Researcher: The target is an Hpt domain-containing protein from Xanthomonadales, possibly just one domain of it: MNGVDSRLAELGARYQASLPIKRASVELAWQSLRAEASDPVRLESLQRVVHRIAGSAASYGYEEIGALASQVDEGLEALRHLDVARRNVASIDATLSALAPLFERLIDALARGCGPSPPIKRTH

The starting design is a 65-residue minibinder: MSIAEKVLDVVEKYPEKARKKDGDEYSGYYLDRAILRMSKNKKAKEFVKEFRKMMREKRKKTQEQ

In silico complex, binder last:
């Protein structure tokens, strides 16, 4: 194995090993925000985790994770820019409910990225 | 030095710099910005594209074994 192949293997292995941690962080931050949807600190925490995944995943060859994280990041950014008069619990919760399917797909993609896939069939 | 080796040199050094600044070793968002800042040349996007290609190929080989 030449020096480039070995270095690629190390970088890829380190990034792949970080995916379970990234998945857990997204899950916790998402659940935390859903428990108190109007909390700007919880929104900031969630967006920071997602934003970092959106910025890294495609560079390491995880295109689906990157695309999903980018879509979630855009939705969270739109929520952050809601006018203060429009930031009521019902409006924020409706926006988060609309983002939930994207979050579920992102979390599932992070779980699939942690290692070789099990036997081929629909996973849930 | 090949373009692949140049890209690897930049990427391997970036995680430590990101950790010192914001504690996120694998932030690809900052990777793109760090490469552009370090390079200051019009090929910075080409470096990022080549890195993504190398990682996609490596991940594919790991699964094929």
């Amino acid at each position: 194995m030449n020096g480039v192949d070995s270095r690629l293997a190390e970088l890829g292995a380190r990034y792949q090993a970080s995916l379970p941690i990234k998945r857990a962080s997204v899950e916790l931050a998402w659940q935390s925000l859903r428990a108190e949807a109007s909390d700007p600190v919880r929104l900031e925490s969630l967006q920071r985790v997602v934003h970092r995944i959106a910025g890294s995943a495609a560079s390491y060859g995880y295109e689906e994770i990157g695309a999903l994280a980018s879509q979630v990041d855009e939705g969270l950014e739109a929520l952050r820019h809601l006018d203060v008069a429009r930031r009521n619990v019902a409006s924020i919760d409706a926006t988060l409910s609309a983002l939930a399917p994207l979050f579920e797909r992102l979390i599932d993609a992070l779980a699939r990225g942690c290692g070789p896939s099990p036997p081929i069939k629909r996973t849930h | 030095m090949s373009i692949a080796e140049k890209v690897l040199d930049v990427v391997e050094k970036y995680p430590e710099k990101a950790r010192k600044k914001d504690g996120d070793e694998y932030s690809g968002y900052y990777l793109d910005r760090a490469i552009l800042r370090m390079s200051k040349n019009k090929k910075a996007k080409e470096f990022v594209k080549e890195f993504r290609k190398m990682m996609r190929e490596k991940r594919k080989k790991t699964q094929e074994q």

How does it sit on the target?

Modeller: The prediction does not settle on a reliable placement for it. All the structures and binding outcomes here come from calculation, and none has been measured.

Researcher: What does L8E do in the binder's first helix?

Modeller: Computed binding goes down. The mutation swaps a hydrophobic side chain for a charged one, but neither version docks convincingly, so there are no dependable contacts to explain the drop.

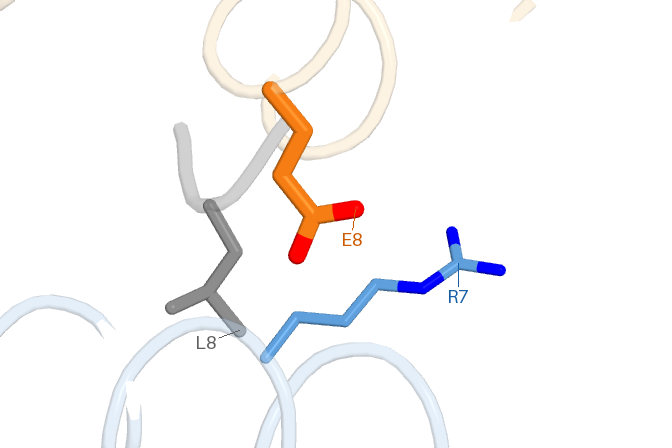
L8E near target Arg7, with the old side chain in gray, the new one in orange and target residues in blue. Dashes in these pictures mark polar contacts in a single prediction; the text counts only contacts that most of the models share.

Researcher: What about Y29W, in the second helix?

Modeller: Computed binding goes up sharply, and this mutant becomes the parent sequence, the one later mutations build on. The binder now has a defined pose, with Trp29 lying against target Lys22, Val49, Arg52 and Ile53. The broad indole ring probably anchors it by covering both the hydrophobic side chains and the aliphatic stems of the basic ones.

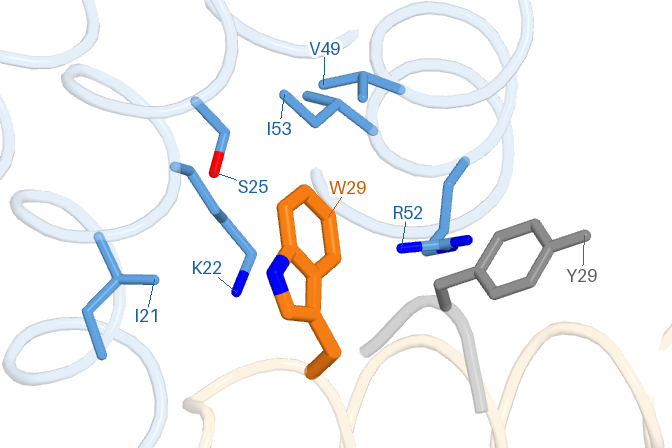
Y29W with target Lys22, Val49, Arg52 and Ile53.

Researcher: And D32P, in the same helix?

Modeller: The calculation strongly disfavors it. Binder Asp32 hydrogen-bonds to target Tyr15 and Ser56, rests against them and Arg52, and forms a salt bridge with Lys22. With proline, the pose becomes uncertain. Proline cannot supply those polar interactions, and it may also distort the helix.

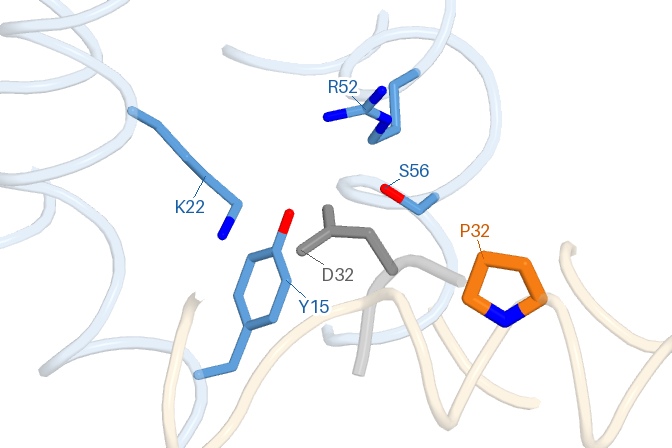
D32P with target Tyr15, Lys22, Arg52 and Ser56.

Researcher: Suppose W29N is combined with M55W in the third helix?

Modeller: Computed binding falls a long way. Binder Asn29 only grazes target Arg52, leaving the tryptophan's patch mostly bare. At binder position 55, methionine touches target Leu8, Ser59 and Tyr60, whereas tryptophan touches Gly12 and Tyr60. Binder Arg59 gains a hydrogen bond to the target's Tyr60 backbone, while binder Asp32 loses its packing against target Tyr15. Losing the anchor is a plausible cause, though the two mutations cannot be separated.

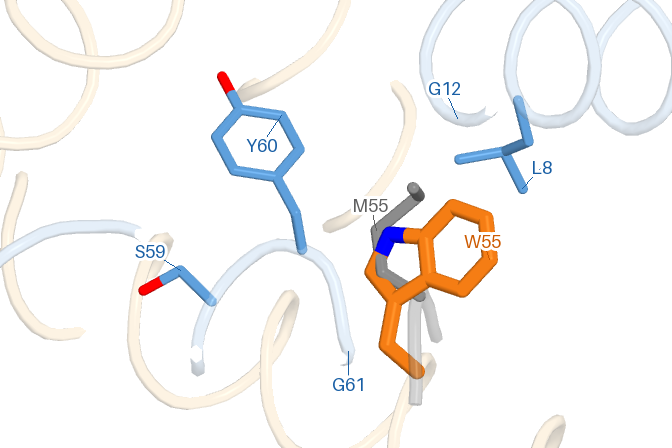
M55W with target Leu8, Gly12, Ser59 and Tyr60.

Researcher: How does L31Q fare in the second helix?

Modeller: It is disfavored by the calculation. Binder Leu31 nestles against target Arg14, Tyr15 and Tyr60, and its backbone hydrogen-bonds to Tyr60. Glutamine keeps all that and adds hydrogen bonds to the target backbone at Leu11 and Tyr15. The contacts alone do not explain the decline, although burying an amide can cost as much as its hydrogen bonds return.

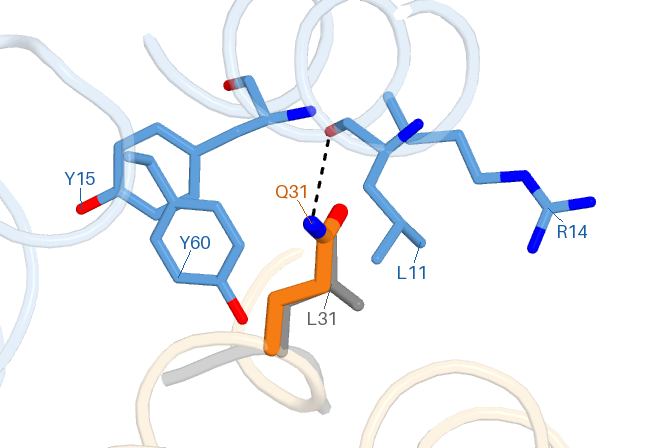
L31Q with target Leu11, Arg14, Tyr15 and Tyr60.

Researcher: What happens with G28D, in the loop before that helix?

Modeller: Computed binding drops steeply. Binder Gly28 makes a backbone hydrogen bond to target Lys22, which aspartate preserves while adding contact with target Ile21. Perhaps the loop needs glycine's conformational freedom, or a carboxylate is poorly suited to that hydrophobic neighbor.

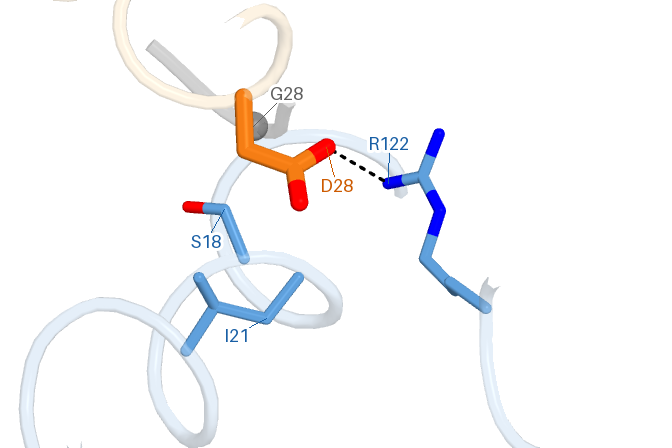
G28D with target Ser18, Ile21 and Arg122.

Researcher: And D32E?

Modeller: That is heavily disfavored by the calculation. The binder no longer has a trustworthy pose, although the charge is unchanged. Glutamate is longer by a methylene, which probably carries its carboxylate past the spot where aspartate meets target Tyr15, Lys22 and Ser56 together. As with proline, the site seems to miss aspartate's particular geometry.

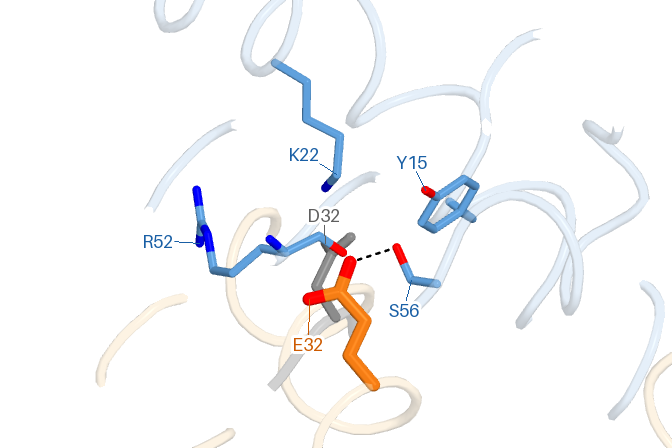
D32E with target Tyr15, Lys22, Arg52 and Ser56.

Researcher: What about V7T in the first helix together with Y26N in the loop?

Modeller: Computed binding goes up, and both mutations enter the parent sequence. Binder position 7 has no consistent contact with the target as either valine or threonine. Nor does binder Tyr26, and Asn26 only brushes target Ile21. Binder Arg19 also comes near target Arg14, a pairing of like charges. These contacts do not account for the gain, and neither mutation can be credited alone.

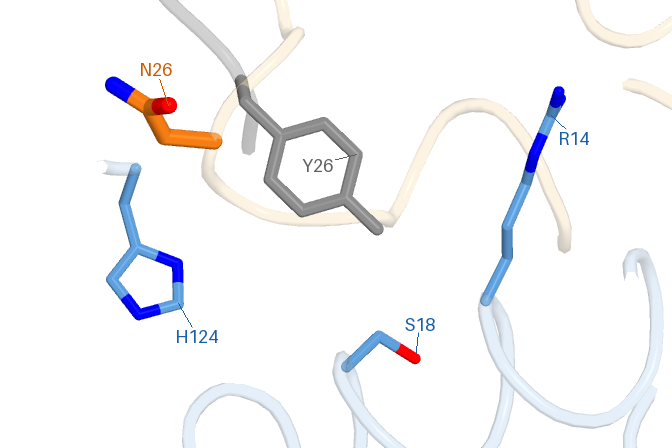
Y26N with target Arg14, Ser18 and His124.

Researcher: Does I35V, in the second helix, make a difference?

Modeller: Computed binding stays about level, so the parent sequence keeps isoleucine. Either side chain sits against target Ser56, Ser59 and Tyr60. Both are branched and hydrophobic, and isoleucine's extra carbon apparently adds little here.

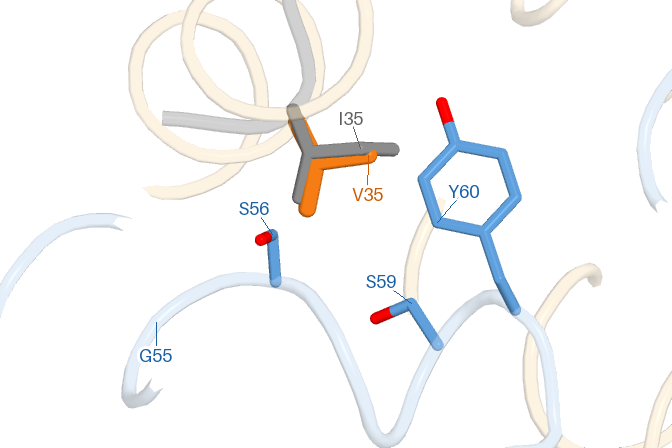
I35V with target Gly55, Ser56, Ser59 and Tyr60.

Researcher: What does W29Y do in this background?

Modeller: Computed binding goes down. Tyrosine retains contact with target Arg52 but gives up Lys22, Val49 and Ile53. Binder Asp32 stops packing against target Tyr15, and binder Arg19 moves away from target Arg14. An aromatic ring alone seems insufficient, presumably because it takes the larger indole to span this patch.

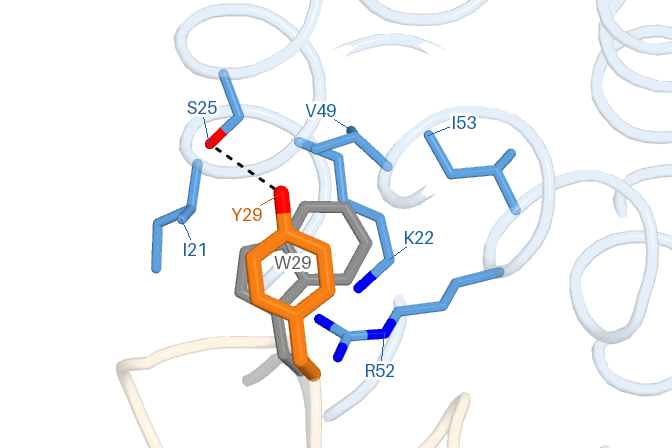
W29Y with target Lys22, Val49, Arg52 and Ile53.

Researcher: How about L8Y paired with R33Q?

Modeller: The calculation disfavors the pair by a wide margin. Binder Leu8 fits against target Val4, Arg7 and Leu8, while tyrosine reaches only Arg7. Binder Gln33 removes a positive charge from beside target Arg52 but scarcely meets that residue, and binder Arg19 leaves target Arg14. Despite that relief, binder Asp9 and Glu12 lose their salt bridges to target Arg7. The bulkier ring may unseat the first helix, though its effect is not isolated.

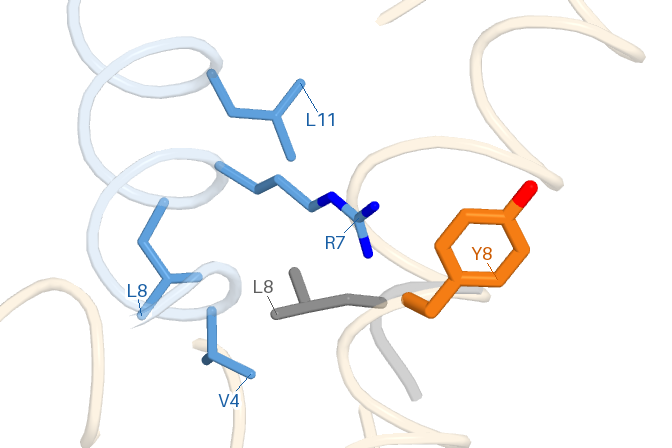
L8Y with target Val4, Arg7, Leu8 and Leu11.

Researcher: And K58Y, in the third helix?

Modeller: This one is favored by the calculation and joins the parent sequence. Binder Lys58 lies along target Leu8 and Ala9. Tyrosine keeps those contacts and extends to Asp5, while binder Lys61 gains a salt bridge with that same aspartate. A flat ring probably covers this largely nonpolar stretch of helix better than a flexible lysine does.

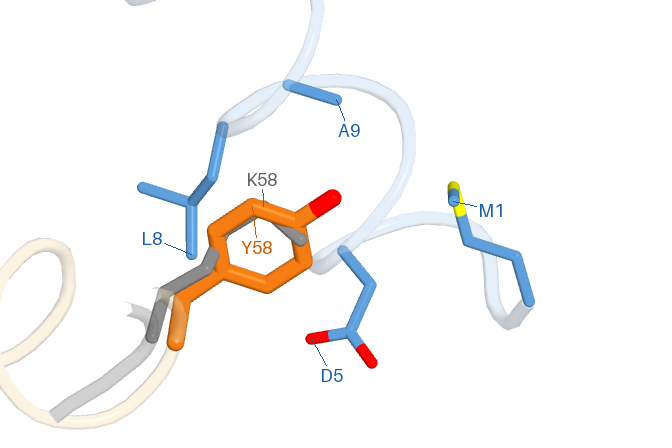
K58Y with target Asp5, Leu8 and Ala9.

Researcher: What comes of E12D with M54Y?

Modeller: Computed binding goes down markedly. The shorter binder Asp12 keeps the salt bridge to target Arg7 but loses glutamate's contact with Leu11. Binder Met54 touches target Leu8, whereas Tyr54 finds no lasting partner. Nearby, binder Glu5, Val11 and Met55 pick up contacts with target Val4, Leu11 and Ser59, respectively, but binder Ala4 loses target Val4 and binder Tyr58 loses target Asp5. The rearranged packing seems a poorer fit, and either mutation could be responsible.

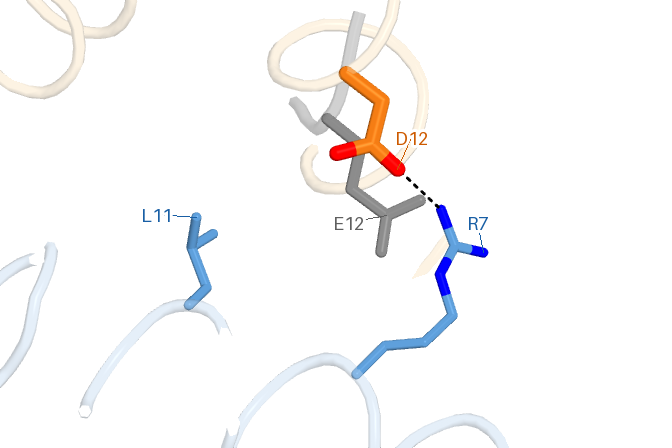
E12D with target Arg7 and Leu11.

Researcher: What does D32P do in the present parent sequence?

Modeller: Again, computed binding falls sharply. Binder Pro32 has no stable contact with the target, so aspartate's polar network disappears and the pose shifts. Binder Gly28 and Trp29 lose their hold on target Lys22, and binder Ala4 leaves target Val4. A new hydrogen bond from binder Arg52 to target Ser59 evidently does not compensate. Asp32 appears to help position the whole binder.

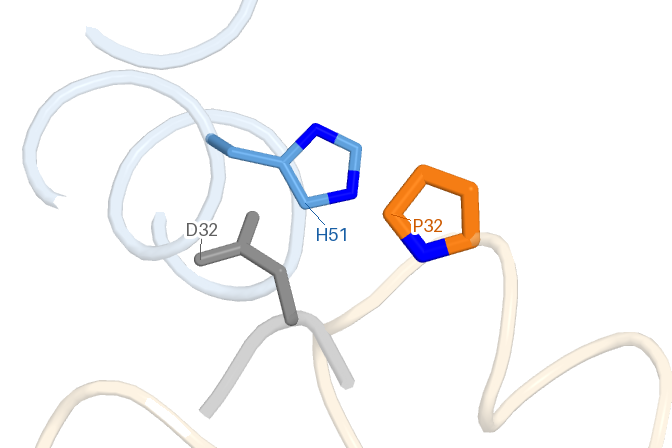
D32P with target His51, the old binder laid onto the new pose.

Researcher: And R33Y, in the second helix?

Modeller: The calculation is essentially indifferent, and arginine stays. Binder Arg33 sits close to the similarly charged target Arg52, while tyrosine lies against that residue and hydrogen-bonds to it. The exchange looks helpful on paper, so the contacts leave the flat result unexplained.

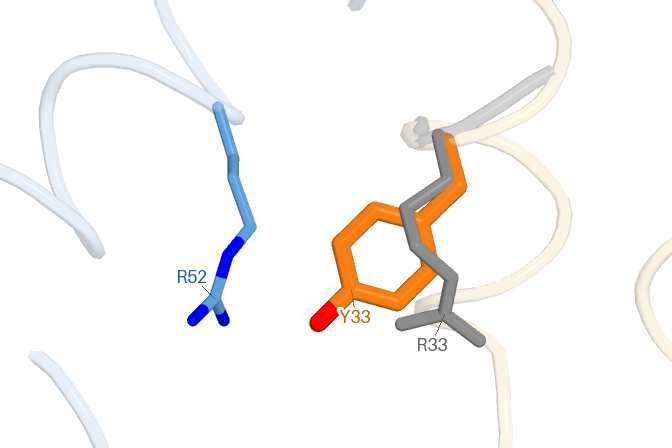
R33Y with target Arg52.

Researcher: What about W29L along with R59M?

Modeller: Together they are strongly disfavored by the calculation. Of the tryptophan's partners, binder Leu29 keeps only target Arg52. Binder Arg59 lies across the target's loop at Gly61 and Tyr62, while methionine meets just Gly61. Binder Leu31 also loses its backbone hydrogen bond to target Tyr60, and binder Asp32 loses both its hydrogen bond and its packing with target Tyr15. This fits a need for tryptophan, although R59M may contribute.

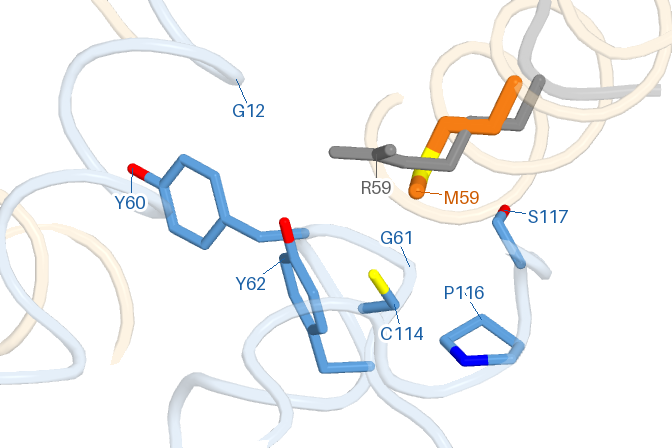
R59M with target Tyr60, Gly61 and Tyr62.

Researcher: And W29I with L36F?

Modeller: Computed binding suffers a large drop. Binder Ile29 makes no persistent contact with the target. Binder Leu36 touches target Arg52 and Gly55, but phenylalanine meets His51 instead. Once more, binder Leu31 loses its hydrogen bond to target Tyr60 and binder Asp32 parts from target Tyr15. The blame cannot be divided, but the recurring losses suggest that Trp29 steadies its neighbors.

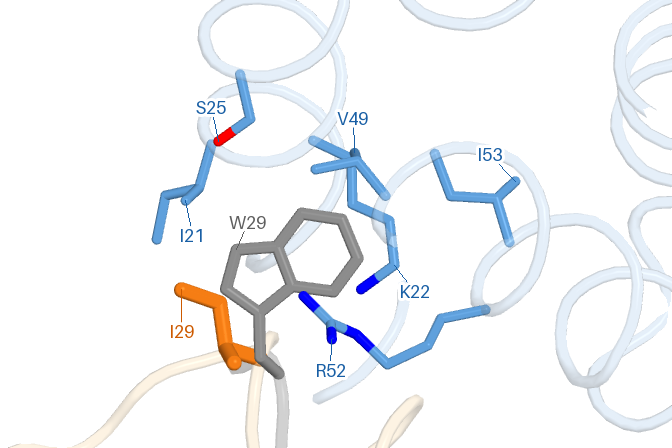
W29I with target Lys22, Val49, Arg52 and Ile53.

Researcher: How does L31Q fare in the present parent sequence?

Modeller: Computed binding is about unchanged, so leucine stays. Binder Gln31 again keeps the packing against target Arg14, Tyr15 and Tyr60 and adds hydrogen bonds to the backbone of Leu11 and Tyr15, though now the binder's backbone bond to Tyr60 is missing. The contacts do not show why glutamine is tolerated this time. In neither background do its added bonds bring a predicted gain.

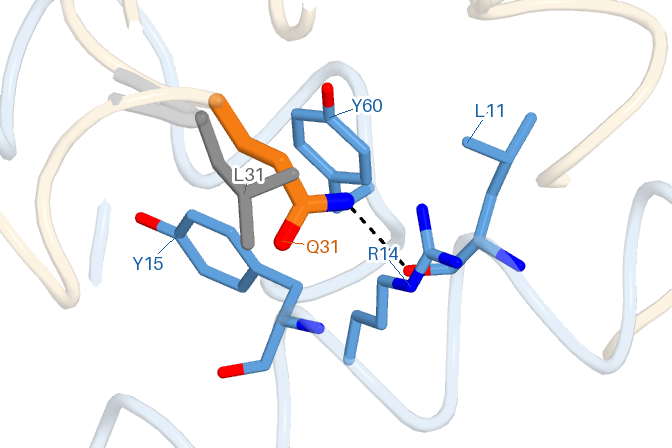
L31Q with target Leu11, Arg14, Tyr15 and Tyr60.

Researcher: Which design comes out best overall?

Modeller: The one carrying V7T, Y26N, Y29W and K58Y. Its computed binding is far above that of the starting design, and its interface is predicted with confidence. Its sequence is: MSIAEKTLDVVEKYPEKARKKDGDENSGWYLDRAILRMSKNKKAKEFVKEFRKMMREYRKKTQEQ

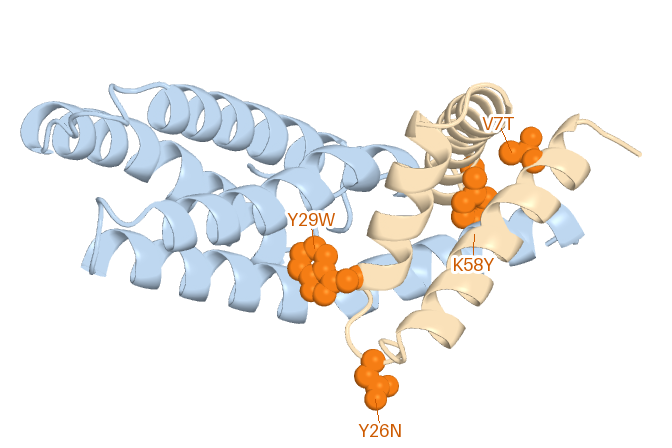
The final complex, with the target in pale blue, the binder in pale orange and the side chains that differ from the start as orange spheres.

Researcher: What does this target want from a binder?

Modeller: The predictions favor a second helix anchored by Trp29, spanning target Lys22, Val49, Arg52 and Ile53, and by Asp32, whose short acidic side chain links target Tyr15, Lys22 and Ser56. They favor glycine over aspartate at binder position 28. Leucine serves at least as well as glutamine at 31, while 35 accepts isoleucine or valine and 33 accepts arginine or tyrosine.

On the flanks, the preferred model covers target Leu8 with the binder's hydrophobic Leu8, Phe51, Met54 and Met55, and gains from tyrosine at 58. Complementary charges line the edges: binder Asp9 and Glu12 pair with target Arg7, Glu16 with target Arg14, Arg52 and Arg56 with target Glu63, and Lys61 with target Asp5. Most of these supporting residues are not tested individually.

The calculations argue against shrinking binder Trp29 or replacing Asp32, even with glutamate. Large aromatics at binder positions 8, 36, 54 and 55 deserve caution, though they appear only in paired mutations. An added hydrogen bond or a relieved like-charge pairing does not by itself raise predicted binding, so the fit around Trp29 and Asp32 comes first.